User: How does a small protein grip a surface that mixes helices with strands, and greasy side chains with charged ones? That is the problem at this site on a class I SAM-dependent methyltransferase from Lactobacillales.

The target sequence is: MKVIKAMNKWYDHYMKKINDSGGIINYKNHKISYKLPLLELIKKYAKNKKIMEVGSGVGISLIELSRQGYQVIGIENDVQMLNLSLRLAKEFDSDIKVINADLTNHDYSNYSIDVIFSNGVMEHFSDSEIIDTLNKQLASNAYIIVSIPTDFFKPEMAYNGDERFLSPNEWVNIIEKSNGEIVEMYSYDDKVIEIKKVNNFSTLEDSPRFSVFIIK

The starting minibinder is: MSSSLRINPELLFASDDDDFDVDDLRSSFEIDDDDDDGDEDRAFLPSVVSYVKRRNKRRGKKRPGKFSFDDRLFIASSLIKHVIEKQDE

A model of the two together, with the target as the first chain:
Amino acid sequence: MKVIKAMNKWYDHYMKKINDSGGIINYKNHKISYKLPLLELIKKYAKNKKIMEVGSGVGISLIELSRQGYQVIGIENDVQMLNLSLRLAKEFDSDIKVINADLTNHDYSNYSIDVIFSNGVMEHFSDSEIIDTLNKQLASNAYIIVSIPTDFFKPEMAYNGDERFLSPNEWVNIIEKSNGEIVEMYSYDDKVIEIKKVNNFSTLEDSPRFSVFIIK
Amino acid sequence: MSSSLRINPELLFASDDDDFDVDDLRSSFEIDDDDDDGDEDRAFLPSVVSYVKRRNKRRGKKRPGKFSFDDRLFIASSLIKHVIEKQDE
């Protein structure tokens, strides 16, 4: 009898979500439906159809973009999550490439990529780690797209306990210390499939669930 | 001037067996129409629906107005893309 090794917290979390959805097809369809605004923003800037996701996790975004004819690369430091994403891609006849690397200590300068994006990733890092990572990503000459939760969420809503839920303007202040410039900003509500361009987050009555930053 | 789009998620999760018409699809989304382009924005949904019906006819479907999940996803994505592109104007 082969003993199955215990999986990490993130792998178990996503396997539970897949099972609760009634299987991988239902899971993908639900996840993609709520991500449509973010995916359309990514595609807007991916003029040569070359996209990288950092912190790619289960790979649902990469799988859908690949099925739509985009060339995709993922960066994932967790080998078990990486292997899960490759298994899921095979279920959808999708060809994705995922590199086992630390996104905060990776050399992005030699990629031919239109967009590097992250969703629900940067809130796990310190200001200096975010700034340094953005600078490394900017060396690729890609557009950098960051989708990040805001202070809409309260500390008790953290999954891993290390998430930082800053205000949109606090996120702006961090990003502006990088070598890049914010060229567009959006409010994004992943629960009602809503996206709205924002020129200044101070004009909003309440923080959105997510802020999305286009950086170049 | 900005546009926004909110889509009722129930549009995407409806049964594949149901026929949809424009009025059913229109009730599933809200377009914030604050400018002189209001008539153009209101006409965009019917044009996308007509395109999907024509595509389904070309593909040999007996019920071109019976939209699969992929058809509904395409319609939603097209509306979102339209709104994002309008925000650049």

Reply: It has to cover nonpolar patches while giving partners to the polar groups it buries. All structures and outcomes here are computed predictions about the interface, not measurements.

User: Take binder mutations F to R at position 69 and Q to D at 87. F69 rests on target N29, and Q87 hydrogen-bonds to target K197's backbone. Is predicted binding worse or better?

Reply: Neither; it's about unchanged, so the start remains the parent sequence. R69 still meets target N29, while D87 loses contact. A new backbone bond from binder L5 to target I195 may compensate.

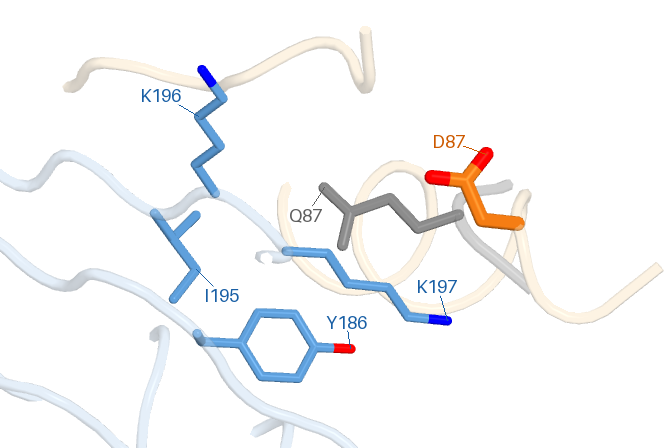
Q to D at position 87 near target K197, with the old side chain gray, the new orange and target residues blue. These views use one predicted model apiece and draw its polar contacts as dashes; the description keeps to bonds found in a majority of the models.

User: Next are M to S at position 1, P to H at 9 and D to E at 70. Only P9 has steady contacts, with target Y34 and I193. Is predicted binding gained or reduced?

Reply: Gained, and this becomes the parent sequence. H9 keeps those contacts and hydrogen-bonds to target S33, while binder D16 gains a bond to target H30. Histidine's polar ring is the likeliest contributor, since S1 touches nothing and E70 only grazes the target.

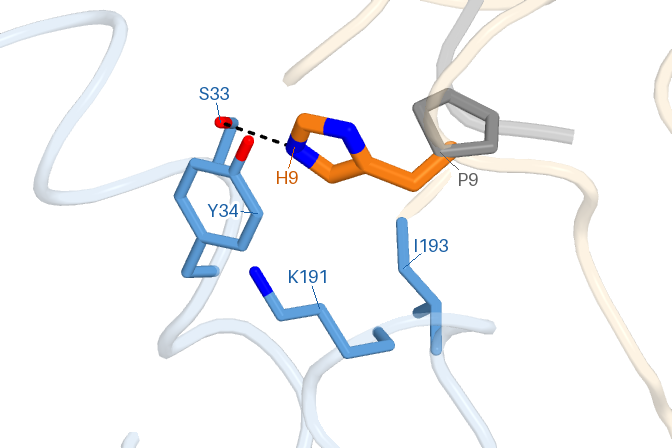
P to H at position 9, with target S33, Y34 and I193.

User: Consider F to N at position 13, D to Q at 16 and E to K at 70. F13 lies on target S33, D16 bonds to target H30, and E70 skims target I25 and N29. Say whether this raises predicted binding.

Reply: It doesn't; it lowers it sharply, and the binder sits differently. N13 and K70 have no steady contacts, and Q16 makes a backbone bond to target K191. Losing both ring and acid may release the target helix.

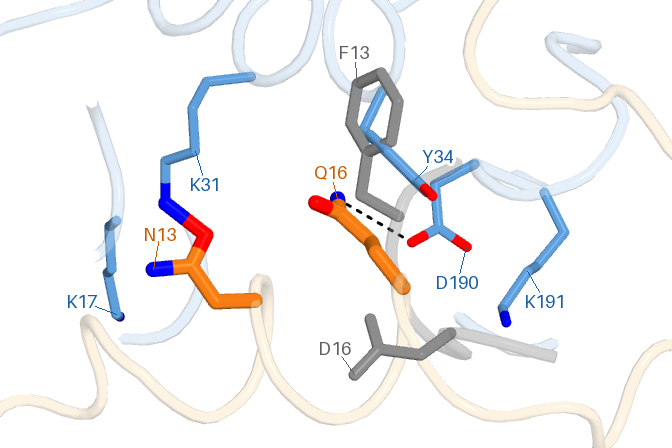
F to N at position 13 and D to Q at 16 near target Y34 and K191, with the old binder laid onto the new pose.

User: What about I to T at position 7 and I to M at 80? I7 pairs with the backbone of target V192 and I193; I80 covers target L36, P37 and E40. Do they improve predicted binding, or are they a liability?

Reply: A serious liability, leaving no reliable placement for the binder. Threonine offers less nonpolar surface and methionine is more flexible, so either could loosen the fit.

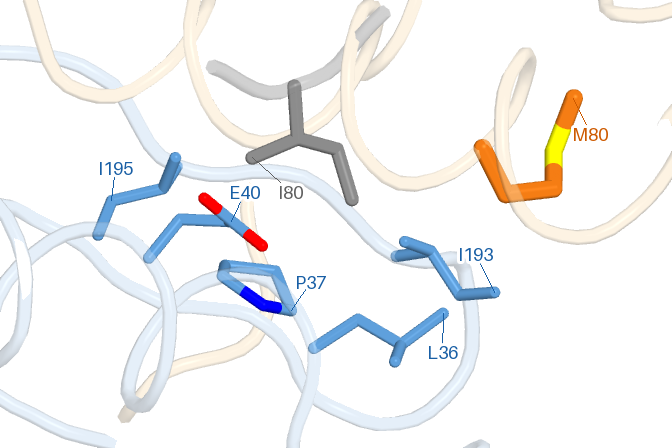
I to M at position 80 by target L36, P37 and E40, laid onto the parent's pose.

User: Try H to V at position 9, F to R at 69 and Q to D at 87. H9 bonds to target S33, F69 covers target N29, H30 and S33, and Q87 bonds to target K197. Is predicted binding worse or better?

Reply: Much worse. V9 touches target Y34, V192 and I193 but loses S33, and R69 and D87 hardly make contact. Those two were neutral together earlier, which casts suspicion on valine, although the parent differs.

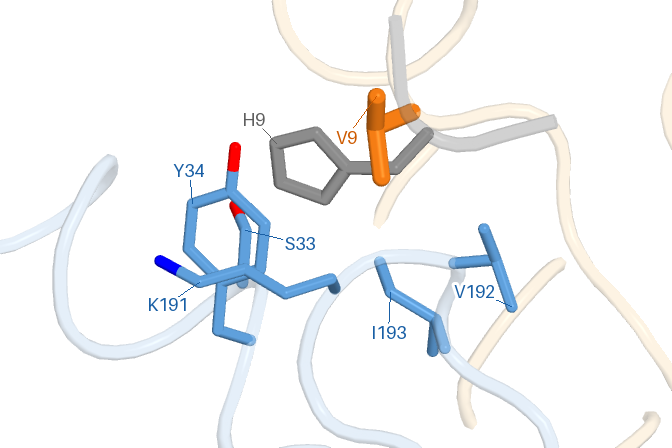
H to V at position 9, with target S33, Y34 and I193.

User: Now L to M at position 5, F to L at 13 and F to M at 69. L5 grazes target I193 and E194, and both rings lie on the target helix around S33. Is predicted binding gained or reduced?

Reply: Reduced. M5 stays marginal and L13 meets target H30 and S33, but M69 keeps only target N29. Hydrogen bonds to target I193 and H30 also disappear. Flat rings may cover this helix better.

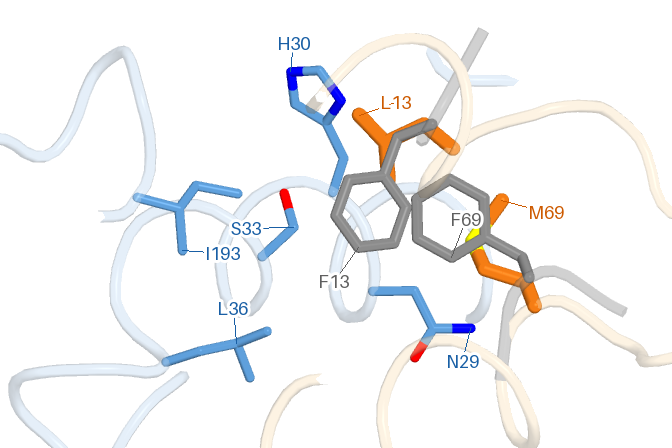
F to L at position 13 and F to M at 69, with target N29, H30 and S33.

User: Take I to L at position 7, which pairs with the target strand, and F to Y at 13, which contacts target S33. Say whether they raise predicted binding.

Reply: They don't; it falls steeply, with no dependable bound structure. Leucine favors strands less than isoleucine, and tyrosine's hydroxyl needs room and a partner, but neither explanation is isolated.

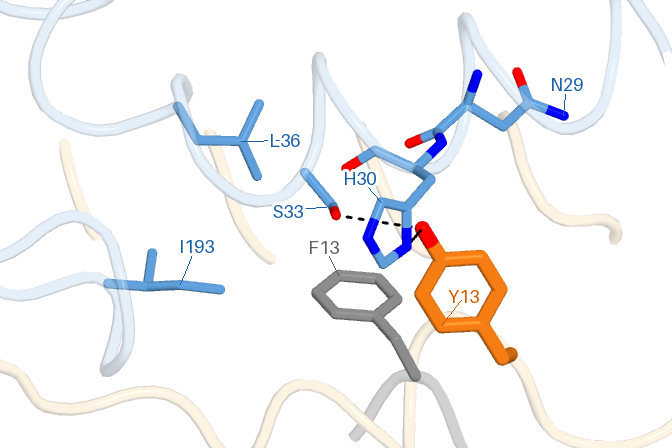
F to Y at position 13, with target H30, S33 and L36.

User: How about K to I at position 53, which has no steady contact, and Q to L at 87, which bonds to target K197? Improvement or liability?

Reply: They improve predicted binding and carry forward. L87 lies against target K197, plausibly along the lysine's nonpolar stem, while I53 touches no target residue. Hydrogen bonds to target V192 and H30 also vanish, so contacts explain the gain only partly.

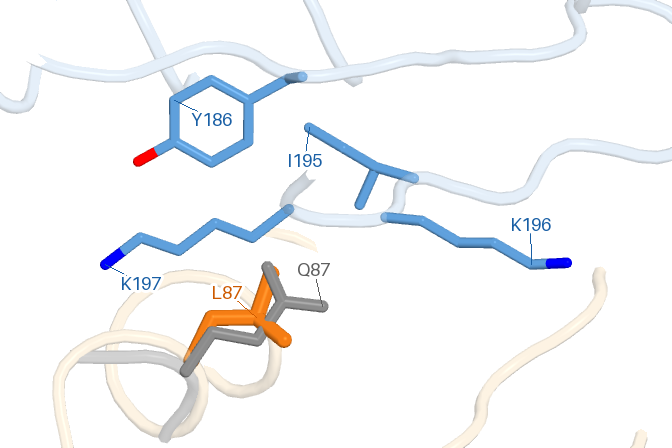
Q to L at position 87, with target Y186 and K197.

User: Next, F to K at position 13, I to L at 84 and D to L at 88. F13 meets target S33, I84 sits among target E40, L41 and I195, and D88 salt-bridges target K44. Is predicted binding worse or better?

Reply: Far worse, and the binder's placement becomes uncertain. Losing a ring, a branched shape and a charge pair together leaves the cause unresolved.

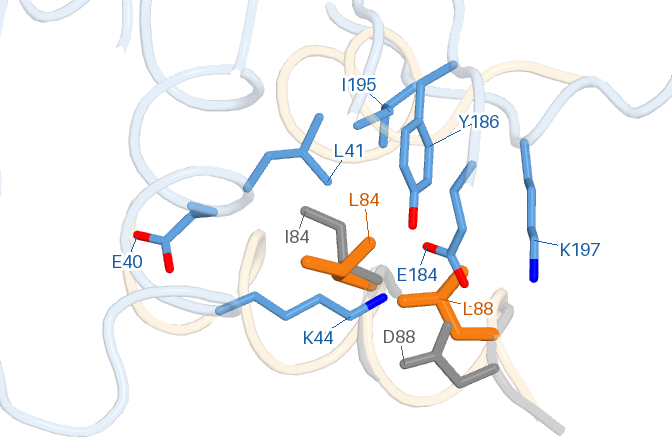
I to L at position 84 and D to L at 88 by target L41 and K44, laid onto the parent's pose.

User: Consider E to I at position 70, L to K at 73 and L to Y at 87. E70 brushes target N29, L73 covers target N29, I32, S33 and L36, and L87 meets target K197. Is predicted binding gained or reduced?

Reply: Reduced. I70 loses contact, while Y87 adds target Y186. K73 salt-bridges target E64 but nears target K28 and keeps only L36 of its former partners. The lost nonpolar cover probably outweighs the additions.

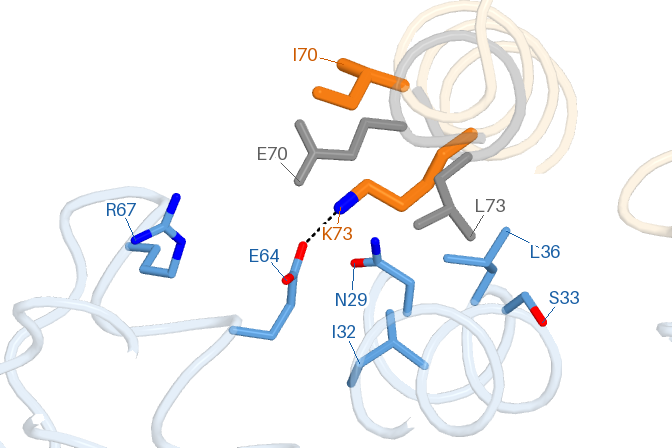
L to K at position 73 and E to I at 70, with target I32, L36 and E64.

User: Then D to E at position 16, F to I at 44 and V to T at 83. Only V83 now touches the target, lightly, at I195. Say whether this raises predicted binding.

Reply: It does, giving a new parent sequence. E16 rests against target H30 and hydrogen-bonds to it, probably helped by its extra carbon of reach. I44 makes no contact and T83 stays marginal.

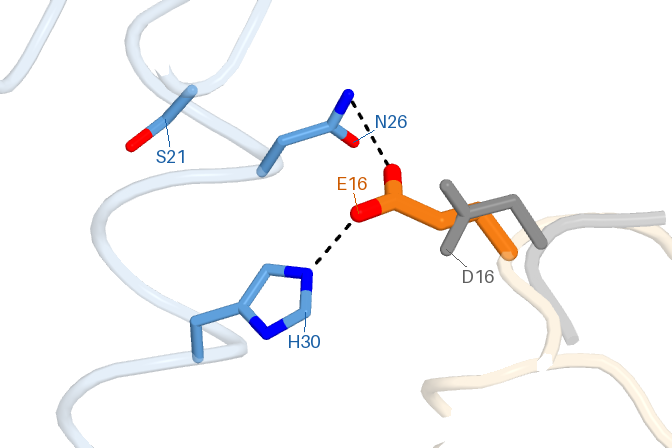
D to E at position 16, with target N26 and H30.

User: Take F to L at position 69, T to P at 83 and L to V at 87. F69 covers target N29, H30 and S33, T83 grazes target I195, and L87 meets target K197. Improvement or liability?

Reply: A large predicted liability, with no trustworthy docking. Proline may disrupt the binder helix, though both smaller side chains could contribute.

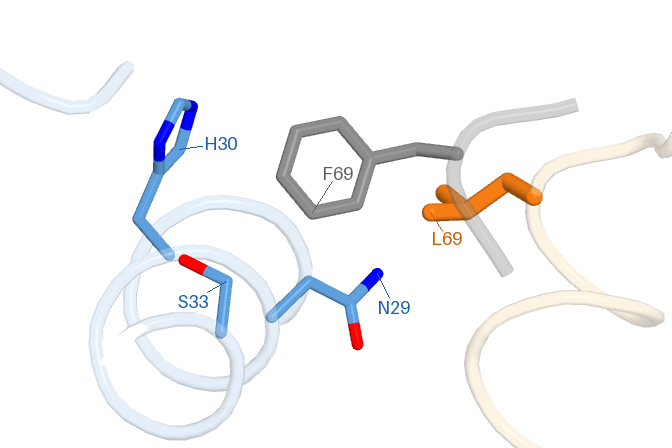
F to L at position 69 by target N29, H30 and S33, laid onto the parent's pose.

User: Suppose F to L at position 69 comes with L to Y at 73 and L to I at 87. F69 and L73 cover the target helix from N29 to L36, and L87 meets target K197. Is predicted binding worse or better?

Reply: Much worse. I87 keeps target K197, but L69 scarcely reaches target N29. Y73 bonds to target E64 and keeps I32 and L36, yet leaves N29 and S33. Poorer cover of that helix is a plausible cause.

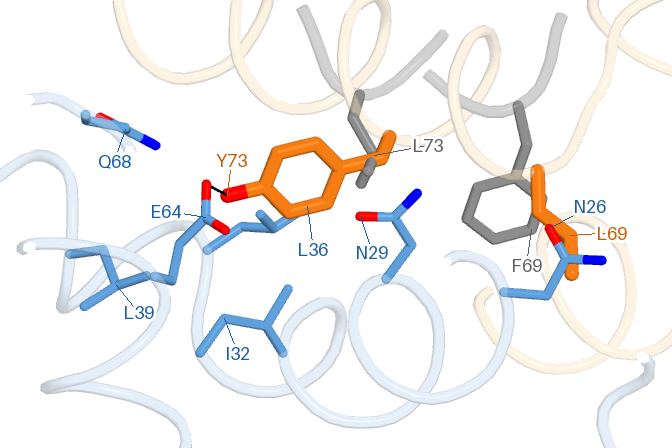
L to Y at position 73 and F to L at 69, with target N29, I32, L36 and E64.

User: Now F to M at position 69, I to T at 80 and K to R at 81. F69 covers target N29, H30 and S33, I80 covers target L36, P37 and E40, and K81 touches that glutamate. Is predicted binding gained or reduced?

Reply: Reduced. M69 retains only target N29, and T80 only target E40. R81 salt-bridges that glutamate but approaches target K43, apparently failing to repay the lost packing.

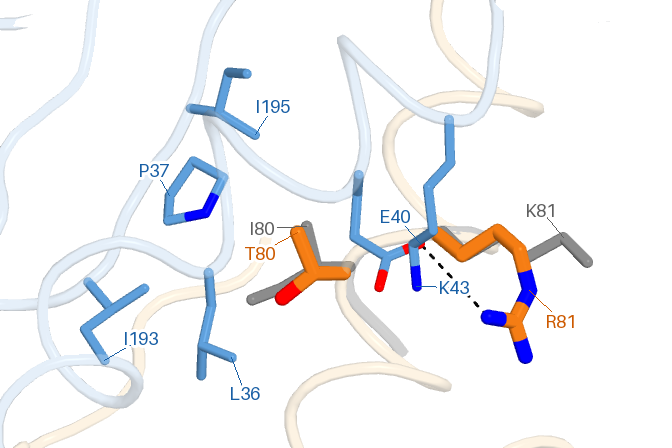
I to T at position 80 and K to R at 81, with target L36, P37, E40 and K43.

User: Try E to A at position 10, E to Q at 70 and L to R at 87. E10 grazes target K191, E70 grazes target I25 and N29, and L87 lies on target K197. Say whether this raises predicted binding.

Reply: It doesn't; it lowers it greatly. Q70 bonds to target N29, but A10 loses contact, binder H9 loses target K191, and R87 hardly meets target K197. Added positive charge may suit these lysines poorly.

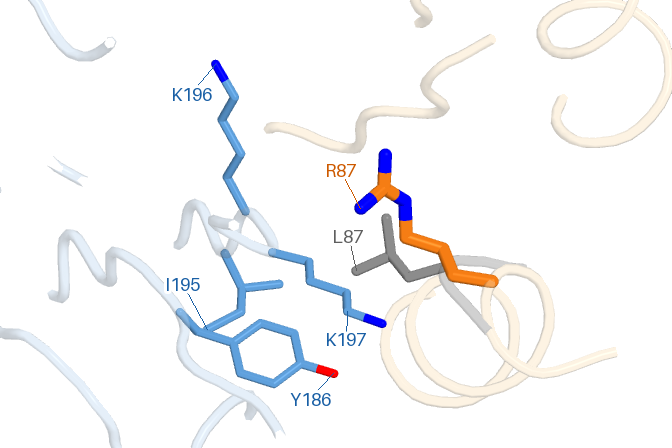
L to R at position 87, with target Y186 and K197.

User: What of D to E at position 33 and R to A at 58, neither in steady contact with the target? Improvement or liability?

Reply: Neither; they're predicted to be roughly neutral, and the parent stays. Both remain off the interface, which probably explains it.

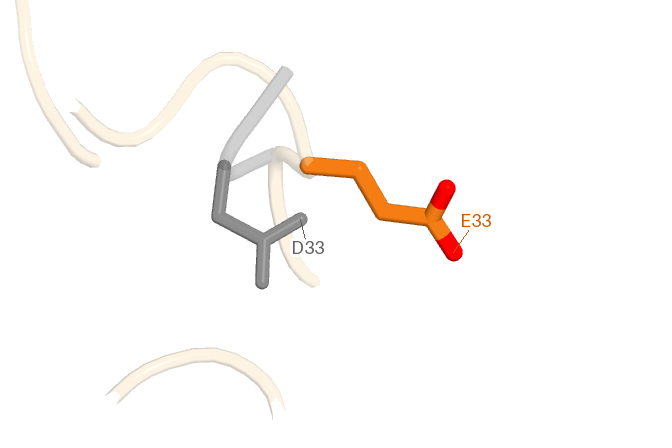
D to E at position 33, with no target residue close enough to draw.

User: Consider H to F at position 9, E to D at 70 and T to M at 83. H9 bonds to target S33 and K191's backbone, while the others make glancing contacts. Is predicted binding worse or better?

Reply: Far worse. F9 keeps target Y34 and I193 but loses both bonds, D70 grazes target R67, and M83 touches nothing. Binder I7 also loses its strand pairing. A ring alone seems insufficient at position 9.

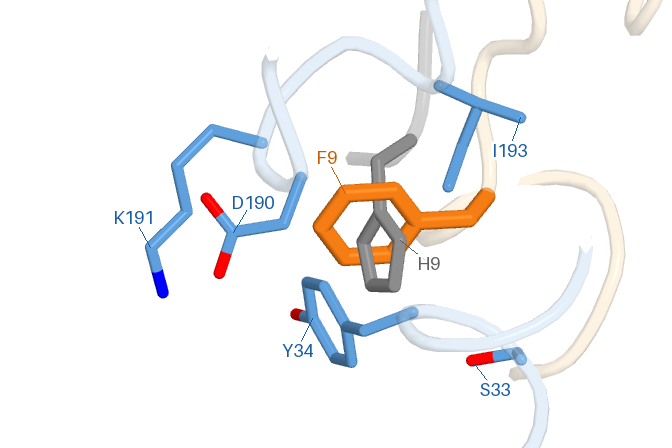
H to F at position 9, with target S33, Y34, K191 and I193.

User: Take H to V at position 9, E to D at 16 and K to Q at 81. H9 bonds to target S33 and K191, E16 bonds to target H30, and K81 touches target E40. Is predicted binding gained or reduced?

Reply: Greatly reduced. V9 touches target S33, Y34 and I193 without hydrogen bonding, D16 loses contact, and Q81 only brushes target E40. The missing polar links are a likely cause.

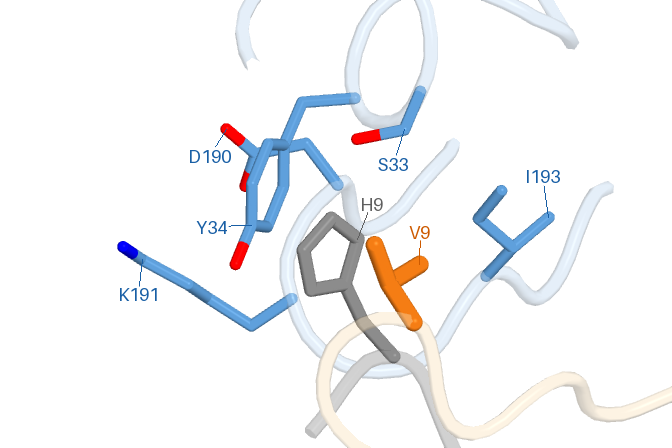
H to V at position 9, with target S33, Y34 and K191.

User: Which design is best overall, and what does this target want?

Reply: The best carries S1, H9, E16, I44, I53, E70, T83 and L87. It is predicted to bind far better than the start, with a confidently modelled interface.

Its sequence is: SSSSLRINHELLFASEDDDFDVDDLRSSFEIDDDDDDGDEDRAILPSVVSYVIRRNKRRGKKRPGKFSFEDRLFIASSLIKHTIEKLDE

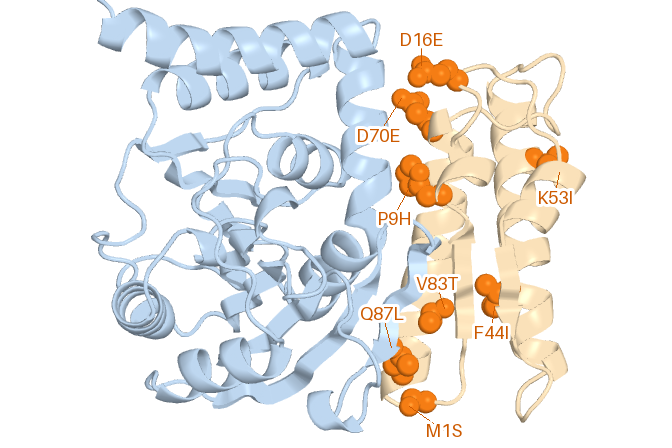
The final complex, target pale blue and binder pale orange, with side chains that differ from the start as orange spheres.

The predictions favor a short binder strand, with I7 paired to target I193 and R6 salt-bridging target E194. Beside it, they favor histidine at position 9 to both pack and bond to target S33, and glutamate at 16 to reach target H30.

They also favor nonpolar cover from binder F13, F69, L73, I80 and I84 along the target's helical face from N29 to L41. Binder L87 lies on target K197, and binder D88 pairs with target K44 and K197.

Because mutations come in groups, individual roles remain inferences. Still, the predictions argue against purely nonpolar residues at position 9, replacing F13, proline within the contacting helix, and trading packing at 73 or 80 for a peripheral salt bridge.